# Mutating a nanobody against a recombinase catalytic domain

The nanobody covers a patch of strand, loop and helix on a resolvase/invertase-type recombinase catalytic domain-containing protein from Rhodobacterales. Aromatic and aliphatic side chains mingle here with acidic ones, close to the target's N-terminus.

Target sequence: MSIIWGYILEAPGRPPLAKQREVMRALGVDMSEFGTCWHDKITKGSTRPRSQLTGRNDLLLAVMEGDKVVIAAPLCLGLSERDAAWLLAELAERKVEVTVNGDLDTIKPGDDHSDMLRRVASAHNVHHVRVAKAKARAKSK

Starting nanobody: EVQLVESGGGLVQAGESLRLSCAASGSTSGAYMEGWYRQPPGKQREGVAAIITKDLIRYAESVKGRFAISKANAKNTVYLQMNSLRPEDTAVYYCKVRARDRTYWGQGTQVTVSS

Modelled complex:
């Protein structure tokens, strides 16, 4: 019988913790203490996501072939487009199903990742544009 | 089918140590979590320590550095070493094993820490 794992990433531009938890419960993740949900919180940007996202690393150690992973939104896969693509590749290698509830989409082992990678790229581009606009406004004063 | 039996609880003074044992009566080879929970007086049951798939160990923040979980696979037994005990550690301690098709609980063992 497969296990449904969750991963919550709290970081700028990602959905609030309460919203991410709502997605996890709705999709059958055990949200109890020591359940099946892993969690990272990043308050500043990082160039070393693979060493700093220790909850995500624990997820990768825990999953087995045939398990399922729930992510609340495309931006919650990683801290950058490249980082998110890396996670998707690692989960594919482990033959786990991935659901990203932003679109209620599921990627089964062996499925093509192109649609999800496009959504990840779009989400990071929107985020970067918002950050750039905020910085421009701060400087124009 | 697996039965879990806790032992090692008791009454101790603050600063002392106890070692809890959880013996399983069957194979836990399909388990992805083996751990300890506690229910303090008048409170909900809370997680203390767990061994999760492939020997990943997690602790509640309130017990880090004082408690250590371990497993003796040859004995099908999970241990909780509790050092530097405090009155707030007073609780009924439960062993839990989650396998892929069901969850097993022990009946609990009382730990009481007096000041």
């Amino acid at each position: 019988m497969s296990i449904i794992w969750g991963y919550i990433l709290e970081a700028p531009g990602r959905p609030p913790l309460a919203k991410q938890r709502e997605v996890m419960r709705a999709l059958g993740v055990d949200m109890s203490e020591f359940g099946t949900c892993w969690h990272d919180k990043i308050t500043k940007g990082s160039t070393r996501p693979r060493s700093q996202l220790t909850g995500r690393n624990d997820l990768l150690l825990a999953v087995m072939e045939g398990d399922k992973v729930v992510i609340a939104a495309p931006l919650c896969l990683g801290l950058s487009e490249r980082d998110a693509a890396w996670l998707l590749a690692e989960l594919a290698e482990r033959k786990v199903e991935v659901t990203v509830n932003g679109d209620l989409d599921t990627i089964k082992p062996g499925d093509d990742h192109s649609d999800m990678l496009r959504r990840v790229a779009s989400a990071h581009n929107v985020h970067h544009v918002r950050v750039a606009k905020a910085k421009a406004r701060a400087k124009s004063k | 089918e697996v039965q879990l039996v806790e032992s090692g609880g008791g009454l101790v003074q603050a600063g002392e140590s106890l070692r809890l044992s959880c013996a399983a009566s069957g194979s836990t080879s399909g388990a992805y979590m083996e751990g300890w929970y506690r229910q303090p007086p008048g409170k909900q049951r809370e997680g203390v320590a767990a061994i999760i798939t492939k020997d990943l160990i997690r602790y509640a923040e309130s017990v880090k550095g004082r408690f250590a979980i371990s497993k003796a696979n040859a004995k099908n037994t999970v241990y909780l070493q509790m050092n530097s005990l405090r009155p707030e550690d007073t609780a009924v301690y439960y062993c839990k094993v989650r396998a892929r098709d069901r969850t097993y609980w022990g009946q609990g063992t009382q730990v009481t820490v007096s000041s």

Every structure and every effect on binding here is a computational prediction, not an experimental measurement. Numbering runs sequentially along each chain, not by an antibody scheme. Each variant is built on and compared with the parent, the best design so far.

## Variant 1

The mutation p.Ile52Thr alters a CDR2 residue that rests against target Trp38. It is expected to hurt binding, and the starting design remains the parent. No reliable pose emerges, but a smaller, more polar side chain plausibly covers the indole ring less well.

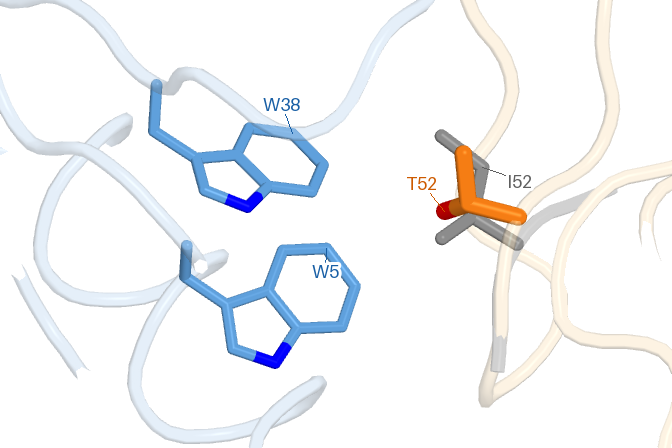
The p.Ile52Thr site beside target Trp5 and Trp38, with the old side chain gray, the new one orange and target residues blue. In every panel, a dashed line is a polar contact in that particular model; a bond that most other predictions lack is treated as absent in the text.

## Variant 2

This variant combines p.Tyr32Phe, p.Arg100Glu and p.Asp101Lys. Tyr32 in CDR1 lies against target Ile3 and Thr36. In CDR3, Arg100 contacts target Ile3 and Met64 and forms a salt bridge with Asp67, while Asp101 grazes target Met1.

Together they are expected to hurt and are dropped. The binding mode is uncertain; repulsion between Glu100 and target Asp67 is one possible cause of the loss.

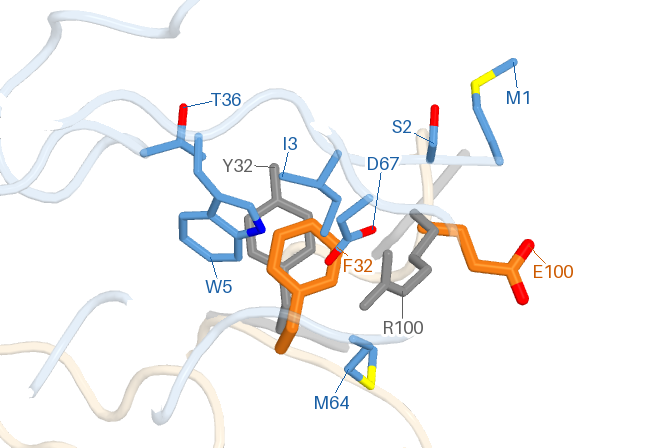
Mutations p.Arg100Glu and p.Tyr32Phe, overlaid on the parent's pose near target Ile3, Thr36, Met64 and Asp67.

## Variant 3

Here p.Tyr32Glu replaces the ring that meets target Ile3 and Thr36, and p.Tyr59Phe changes a CDR2 residue at the edge of target Phe34. The pair is expected to hurt, so the parent stands. Without a dependable pose, one can only suspect that a carboxylate suits these partly greasy, partly acidic surroundings poorly.

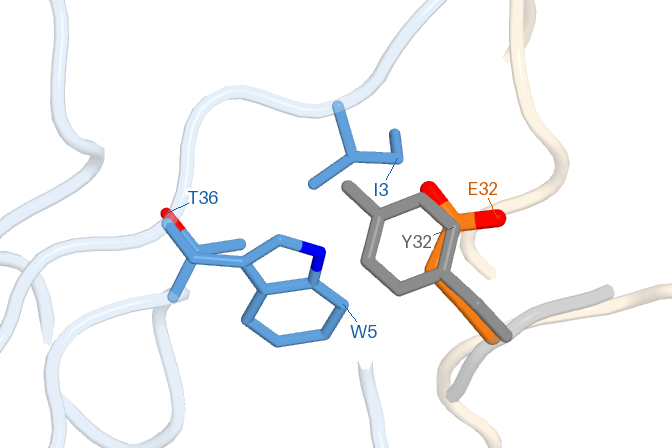
The p.Tyr32Glu site with target Ile3, Trp5 and Thr36.

## Variant 4

The mutation p.Arg58Ala shortens a CDR2 side chain lying on target Phe34 and Trp38, while p.Arg100Trp replaces the partner of target Asp67. The combination is expected to hurt and is set aside. Its placement is unresolved, though alanine would cover little of either ring and tryptophan cannot form a salt bridge.

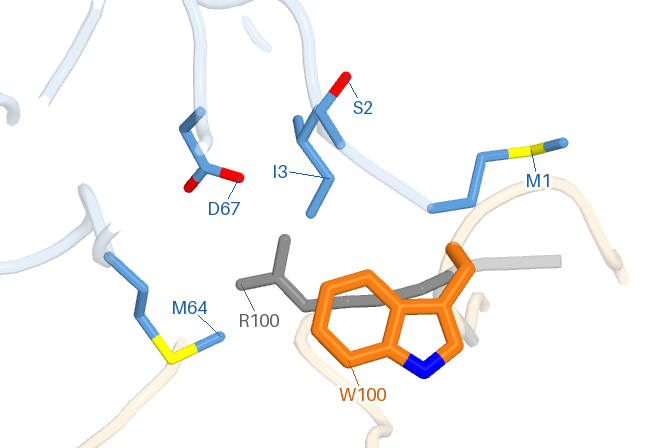
Mutation p.Arg100Trp, superimposed on the parent's pose near target Ile3, Met64 and Asp67.

## Variant 5

Three mutations come together: p.Tyr32Glu, p.Ile52Gly and p.Arg58Lys. The old residues touch, respectively, target Ile3 and Thr36, Trp38, and both Phe34 and Trp38. This set is expected to hurt and is discarded. No trustworthy pose results, and lost packing at any of the three sites could contribute.

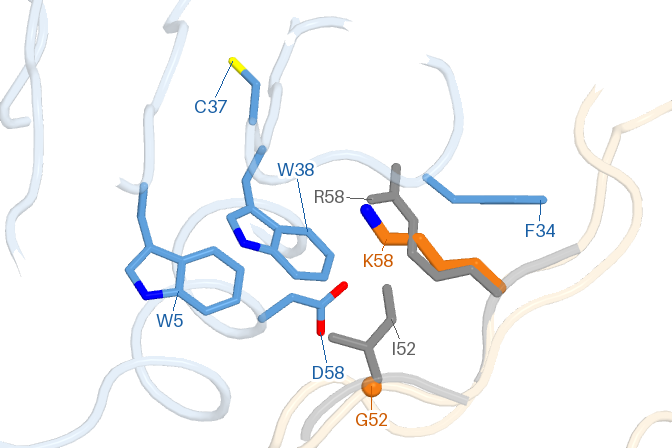
Mutations p.Arg58Lys and p.Ile52Gly, placed on the parent's pose by target Trp5, Phe34 and Trp38.

## Variant 6

On its own, p.Tyr32Arg exchanges the ring against target Ile3 and Thr36 for a long, basic side chain. It is expected to help, and the variant becomes the parent.

Arg32 lies along target Ile3 and Met64, hydrogen-bonds to the Ala62 backbone and forms a salt bridge with Asp67. Arginine probably fits because its hydrocarbon stem can pack while its tip reaches the acid. Elsewhere, binder Arg98 gives up a salt bridge to target Asp30 and meets Ile3, which binder Arg100 leaves. Binder Thr53 loses contact with target Ala62.

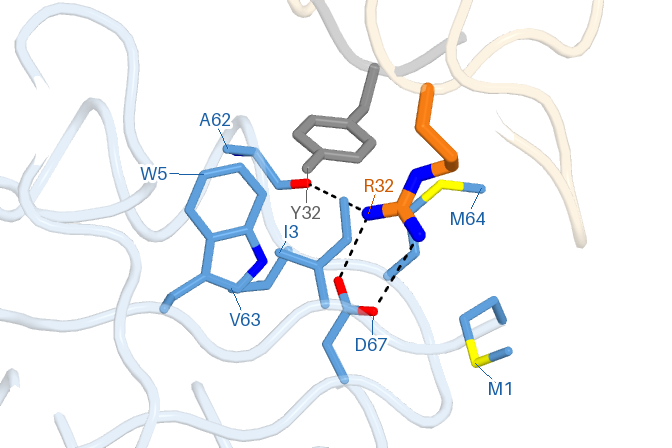
The p.Tyr32Arg site among target Ile3, Ala62, Met64 and Asp67.

## Variant 7

The mutation p.Lys54Asn changes a CDR2 residue that hydrogen-bonds to the target Leu61 backbone in the starting design but has no stable contact in this parent. It is expected to hurt badly, and Lys54 stays. The variant cannot be placed with confidence, and the parent's contacts do not explain so large a loss.

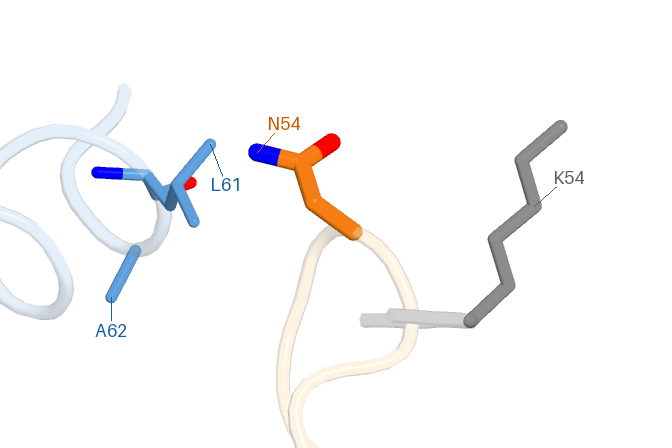
Mutation p.Lys54Asn, overlaid on the parent's pose near target Leu61 and Ala62.

## Variant 8

Next, p.Tyr59Phe accompanies p.Arg98Ser. Tyr59 only skims target Phe34, whereas Arg98 in CDR3 leans on target Ile3. The pair is expected to hurt substantially and is rejected. No convincing pose is found. Serine may be too short to cover Ile3, but p.Tyr59Phe could share the blame.

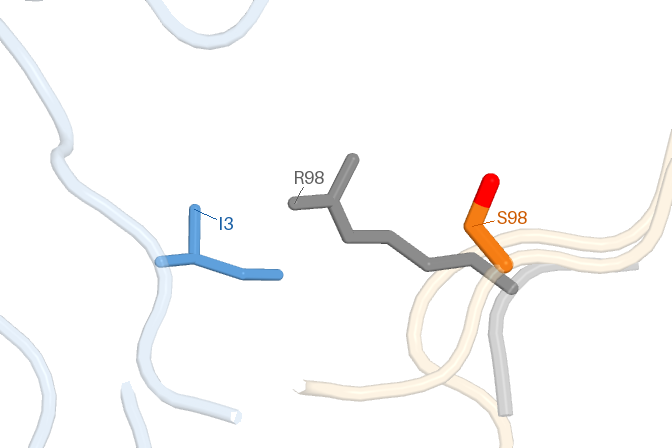
Mutation p.Arg98Ser, superimposed on the parent's pose beside target Ile3.

## Variant 9

With p.Asp101Gln, an acid that brushes target Met1 becomes a neutral amide. The change is expected to help and is carried forward.

Gln101 makes only glancing contact with target Met1 and Ser2. Binder Met33 now meets target Ile3, and Arg98 moves from Ile3 back to its salt bridge with target Asp30. Removing a negative charge from a loop facing an acidic surface may account for the gain.

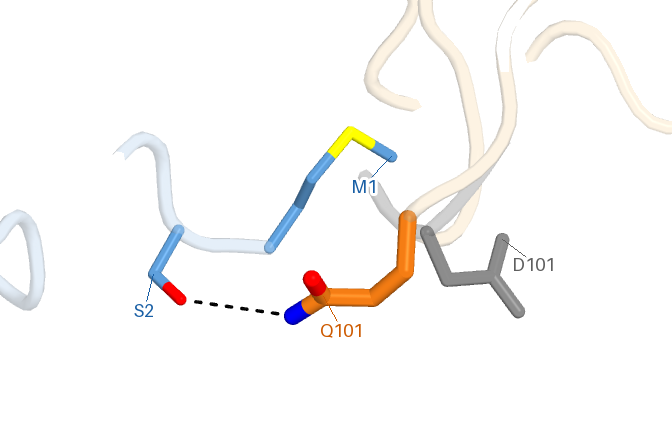
The p.Asp101Gln site by target Met1 and Ser2, with the parent overlaid on the new pose.

## Variant 10

This variant pairs p.Met33Ile with p.Arg100Gly. Met33 in CDR1 sits against target Ile3, Trp5 and Thr36, while Arg100 now hardly reaches target Met1. The two are expected to help, giving a new parent.

Ile33 keeps Ile3 and Trp5, and Gly100 lightly touches the target's first three residues. On the binder, Tyr37 gains a hydrogen bond to the target Glu33 backbone, Lys96 a salt bridge to target Asp30, and Arg98 a contact with Thr36. A more rigid side chain at 33 or less bulk at 100 may let the surfaces settle together.

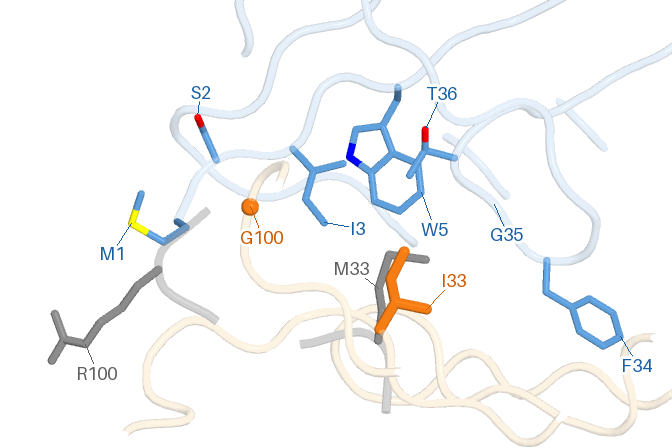
Mutations p.Met33Ile and p.Arg100Gly with target Met1, Ile3, Trp5 and Thr36.

## Variant 11

The mutation p.Arg58Gln changes the residue spanning target Phe34 and Trp38, and p.Arg102Val alters a CDR3 position with no lasting target contact. Jointly they are expected to help, and both are kept.

Gln58 retains both rings, so that packing apparently needs no positive charge. Val102 has no stable contact either. Arg32 loses its bond to the target Ala62 backbone, and Arg98 stops packing against target Asp30. These contacts leave the gain unexplained.

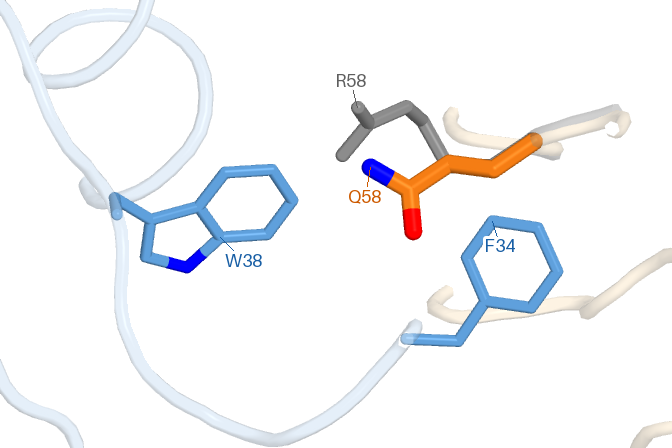
The p.Arg58Gln site against target Phe34 and Trp38.

## Variant 12

In CDR3, p.Ala99Val enlarges a residue that just reaches target Met1. It is expected to make little difference, so the parent is retained. Val99 finds no consistent partner, although Arg32 recovers its bond to the target Ala62 backbone. The added bulk probably lies outside the interface.

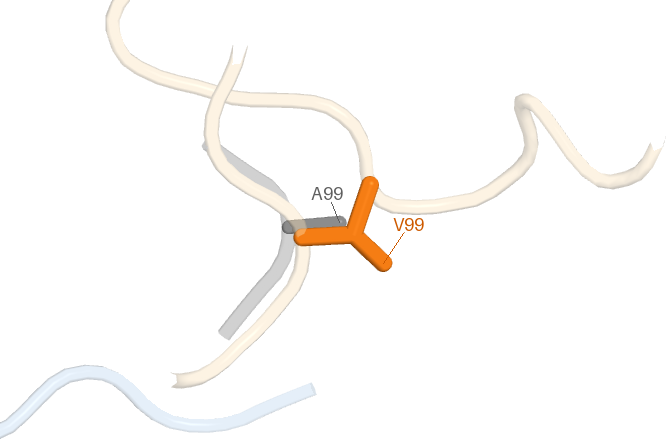
The p.Ala99Val site, with no target residue close enough to draw.

## Variant 13

This variant carries p.Arg32Gln, p.Ile52Thr and p.Leu56Ile. Arg32 bonds to the target Met1 backbone, contacts Ile3 and Met64, and pairs with Asp67. Ile52 meets target Trp5 and Trp38, and Leu56 in CDR2 meets target Trp38 and Asp58.

The trio is expected to hurt severely and is abandoned. Gln32 keeps Met1 and Ile3 but loses Met64 and the salt bridge, and Thr52 disengages from both tryptophans. Ile56 adds target Leu61 and Ala62, while binder Lys54 gains Leu61 and Arg98 packs against target Asp30. The lost salt bridge is a likely cause, though it is not isolated.

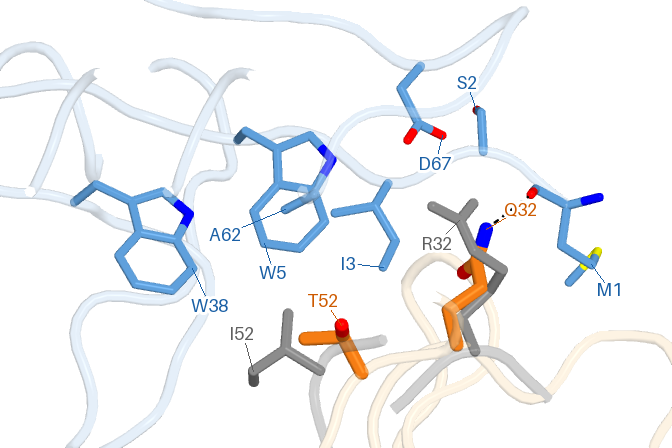
Mutations p.Arg32Gln and p.Ile52Thr with target Ile3, Trp5, Trp38 and Asp67.

## Variant 14

Two glycines acquire side chains through p.Gly30Leu in CDR1 and p.Gly100Arg in CDR3. Both graze target Met1, and Gly100 also skims Ser2 and Ile3. The pair is expected to hurt and is not kept.

Both new residues press on Met1, and Arg32 regains the target Ala62 backbone. However, binder Ile33 loses target Trp5, and Gln101 loses a hydrogen bond to the target Gly28 backbone. Bulk at the target's N-terminus may push the loops away from better contacts.

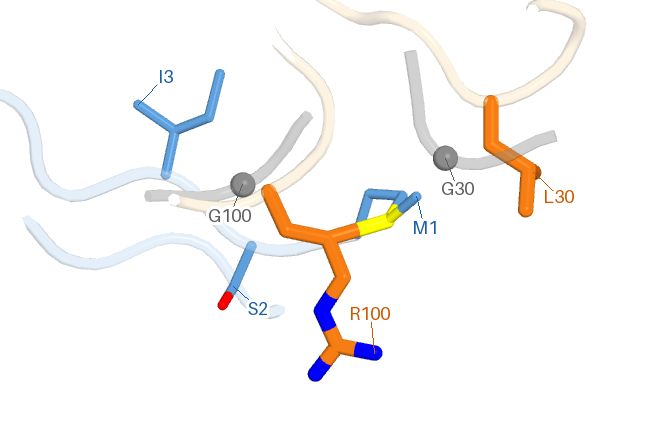
Mutations p.Gly100Arg and p.Gly30Leu around target Met1, Ser2 and Ile3.

## Variant 15

Here p.Ile52Thr joins p.Thr53Ala and p.Arg98Phe. Ile52 contacts target Trp5 and Trp38, and its neighbor Thr53 contacts target Ala62. Arg98 touches target Thr36 and forms a salt bridge with Asp30.

The set is expected to help and becomes the parent. Phe98 covers target Ile3 and Thr36, Ala53 grazes Met64, and Thr52 has no persistent contact. Binder Lys54 settles onto target Ala62 and Met64, and Gln101 gains Ile3 as Ile33 loses it. Nonpolar packing by Phe98 may outweigh the lost salt bridge. Since p.Ile52Thr alone is unfavorable in the starting design, it may merely be tolerated here.

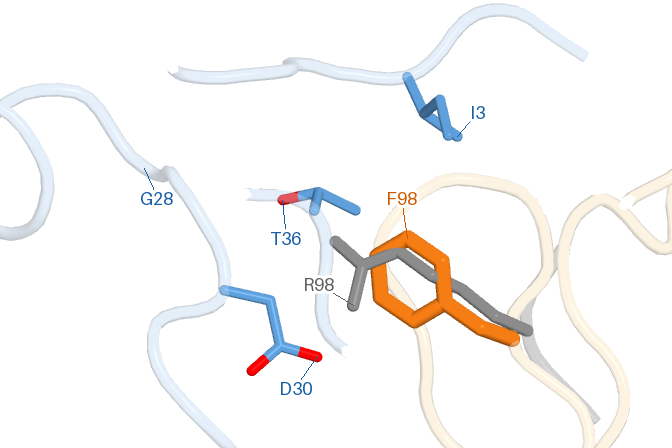
The p.Arg98Phe site with target Ile3, Gly28, Asp30 and Thr36.

## Variant 16

The mutation p.Leu56Val trims the side chain resting on target Trp38 and Asp58. It is expected neither to help nor to hurt appreciably, and Leu56 stays. Val56 keeps both partners and adds target Leu61 and Ala62, suggesting that either aliphatic residue serves and that extra contacts need not bring a gain.

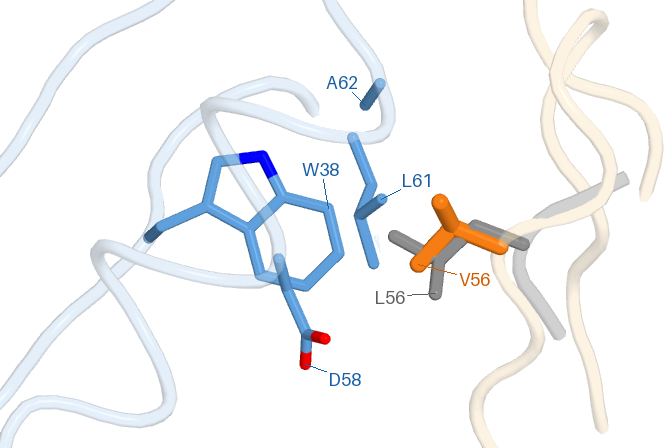
The p.Leu56Val site among target Trp38, Asp58, Leu61 and Ala62.

## Variant 17

This variant combines p.Arg32Ser, p.Ala50Leu and p.Gly100Tyr. Arg32 engages target Met1, Ile3, Met64 and Asp67, Ala50 in CDR2 sits against target Phe34, and Gly100 skirts the target's N-terminus.

The combination is expected to hurt greatly, leaving the parent in place. Its pose is undetermined. Serine cannot replace the salt bridge, and the two larger residues may crowd the interface.

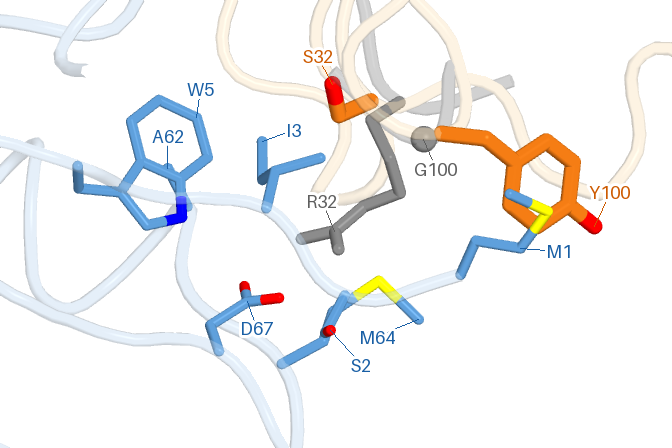
Mutations p.Arg32Ser and p.Gly100Tyr, placed on the parent's pose near target Met1, Ile3, Met64 and Asp67.

## Variant 18

The mutation p.Phe98Tyr adds a hydroxyl to the ring covering target Ile3 and Thr36. It is expected to hurt, and Phe98 is retained.

Tyr98 keeps Ile3 but loses Thr36. Binder Ile33 regains Ile3, but Lys54 loses target Ala62, and Gln101 loses both Ile3 and a hydrogen bond to the target Ile4 backbone. The hydroxyl may not fit here without shifting the ring and its neighbors.

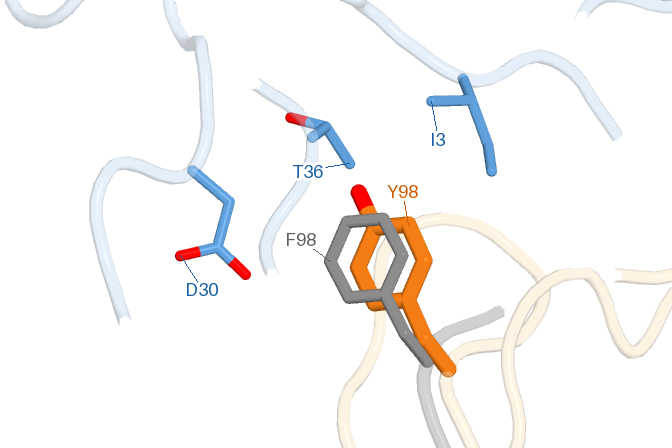
The p.Phe98Tyr site with target Ile3, Asp30 and Thr36.

## What the predictions favor

The best design is variant 15, predicted to bind far better than the start and modelled with a confident interface. It carries p.Tyr32Arg, p.Met33Ile, p.Ile52Thr, p.Thr53Ala, p.Arg58Gln, p.Arg98Phe, p.Arg100Gly, p.Asp101Gln and p.Arg102Val.

Final nanobody: EVQLVESGGGLVQAGESLRLSCAASGSTSGARIEGWYRQPPGKQREGVAAITAKDLIQYAESVKGRFAISKANAKNTVYLQMNSLRPEDTAVYYCKVFAGQVTYWGQGTQVTVSS

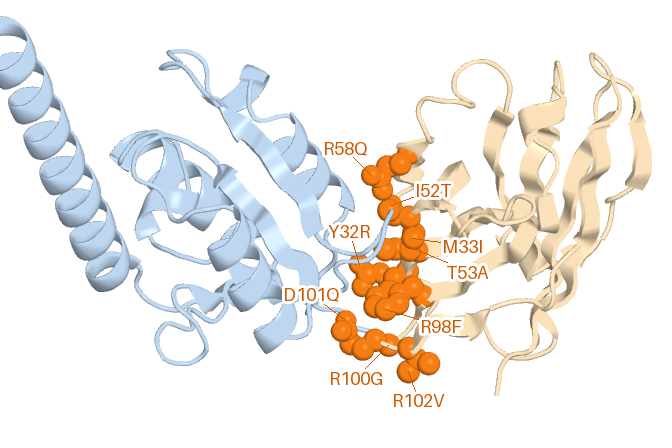
The final complex, with the target pale blue, the binder pale orange and side chains that differ from the start as orange spheres.

Single mutations give the clearest guidance. The predictions favor arginine at binder position 32, long enough to lie across target Ile3 and Met64 and charged to pair with Asp67. At 98 they prefer phenylalanine to tyrosine over Ile3 and Thr36. At 101 they prefer glutamine to aspartate, and it ends up bonded to the backbone of target Ile4 and Gly28. At 54 they favor lysine over asparagine, for unclear reasons.

The target's aromatic rings carry much of the remaining interface. Binder Ile33 covers Trp5, Tyr37 and Ala50 meet Phe34, and Gln58 spans Phe34 and Trp38. An aliphatic residue at 56, leucine or valine, also rests on Trp38. Framework residues Tyr37 and Gly47, never varied, hydrogen-bond to target Glu33.

The models argue against shrinking Ile52 by itself in the starting design. More tentatively, because these changes come in combinations, they discourage an acid or a shorter neutral residue at 32, serine at 98, and added bulk at binder positions 30, 50 and 100.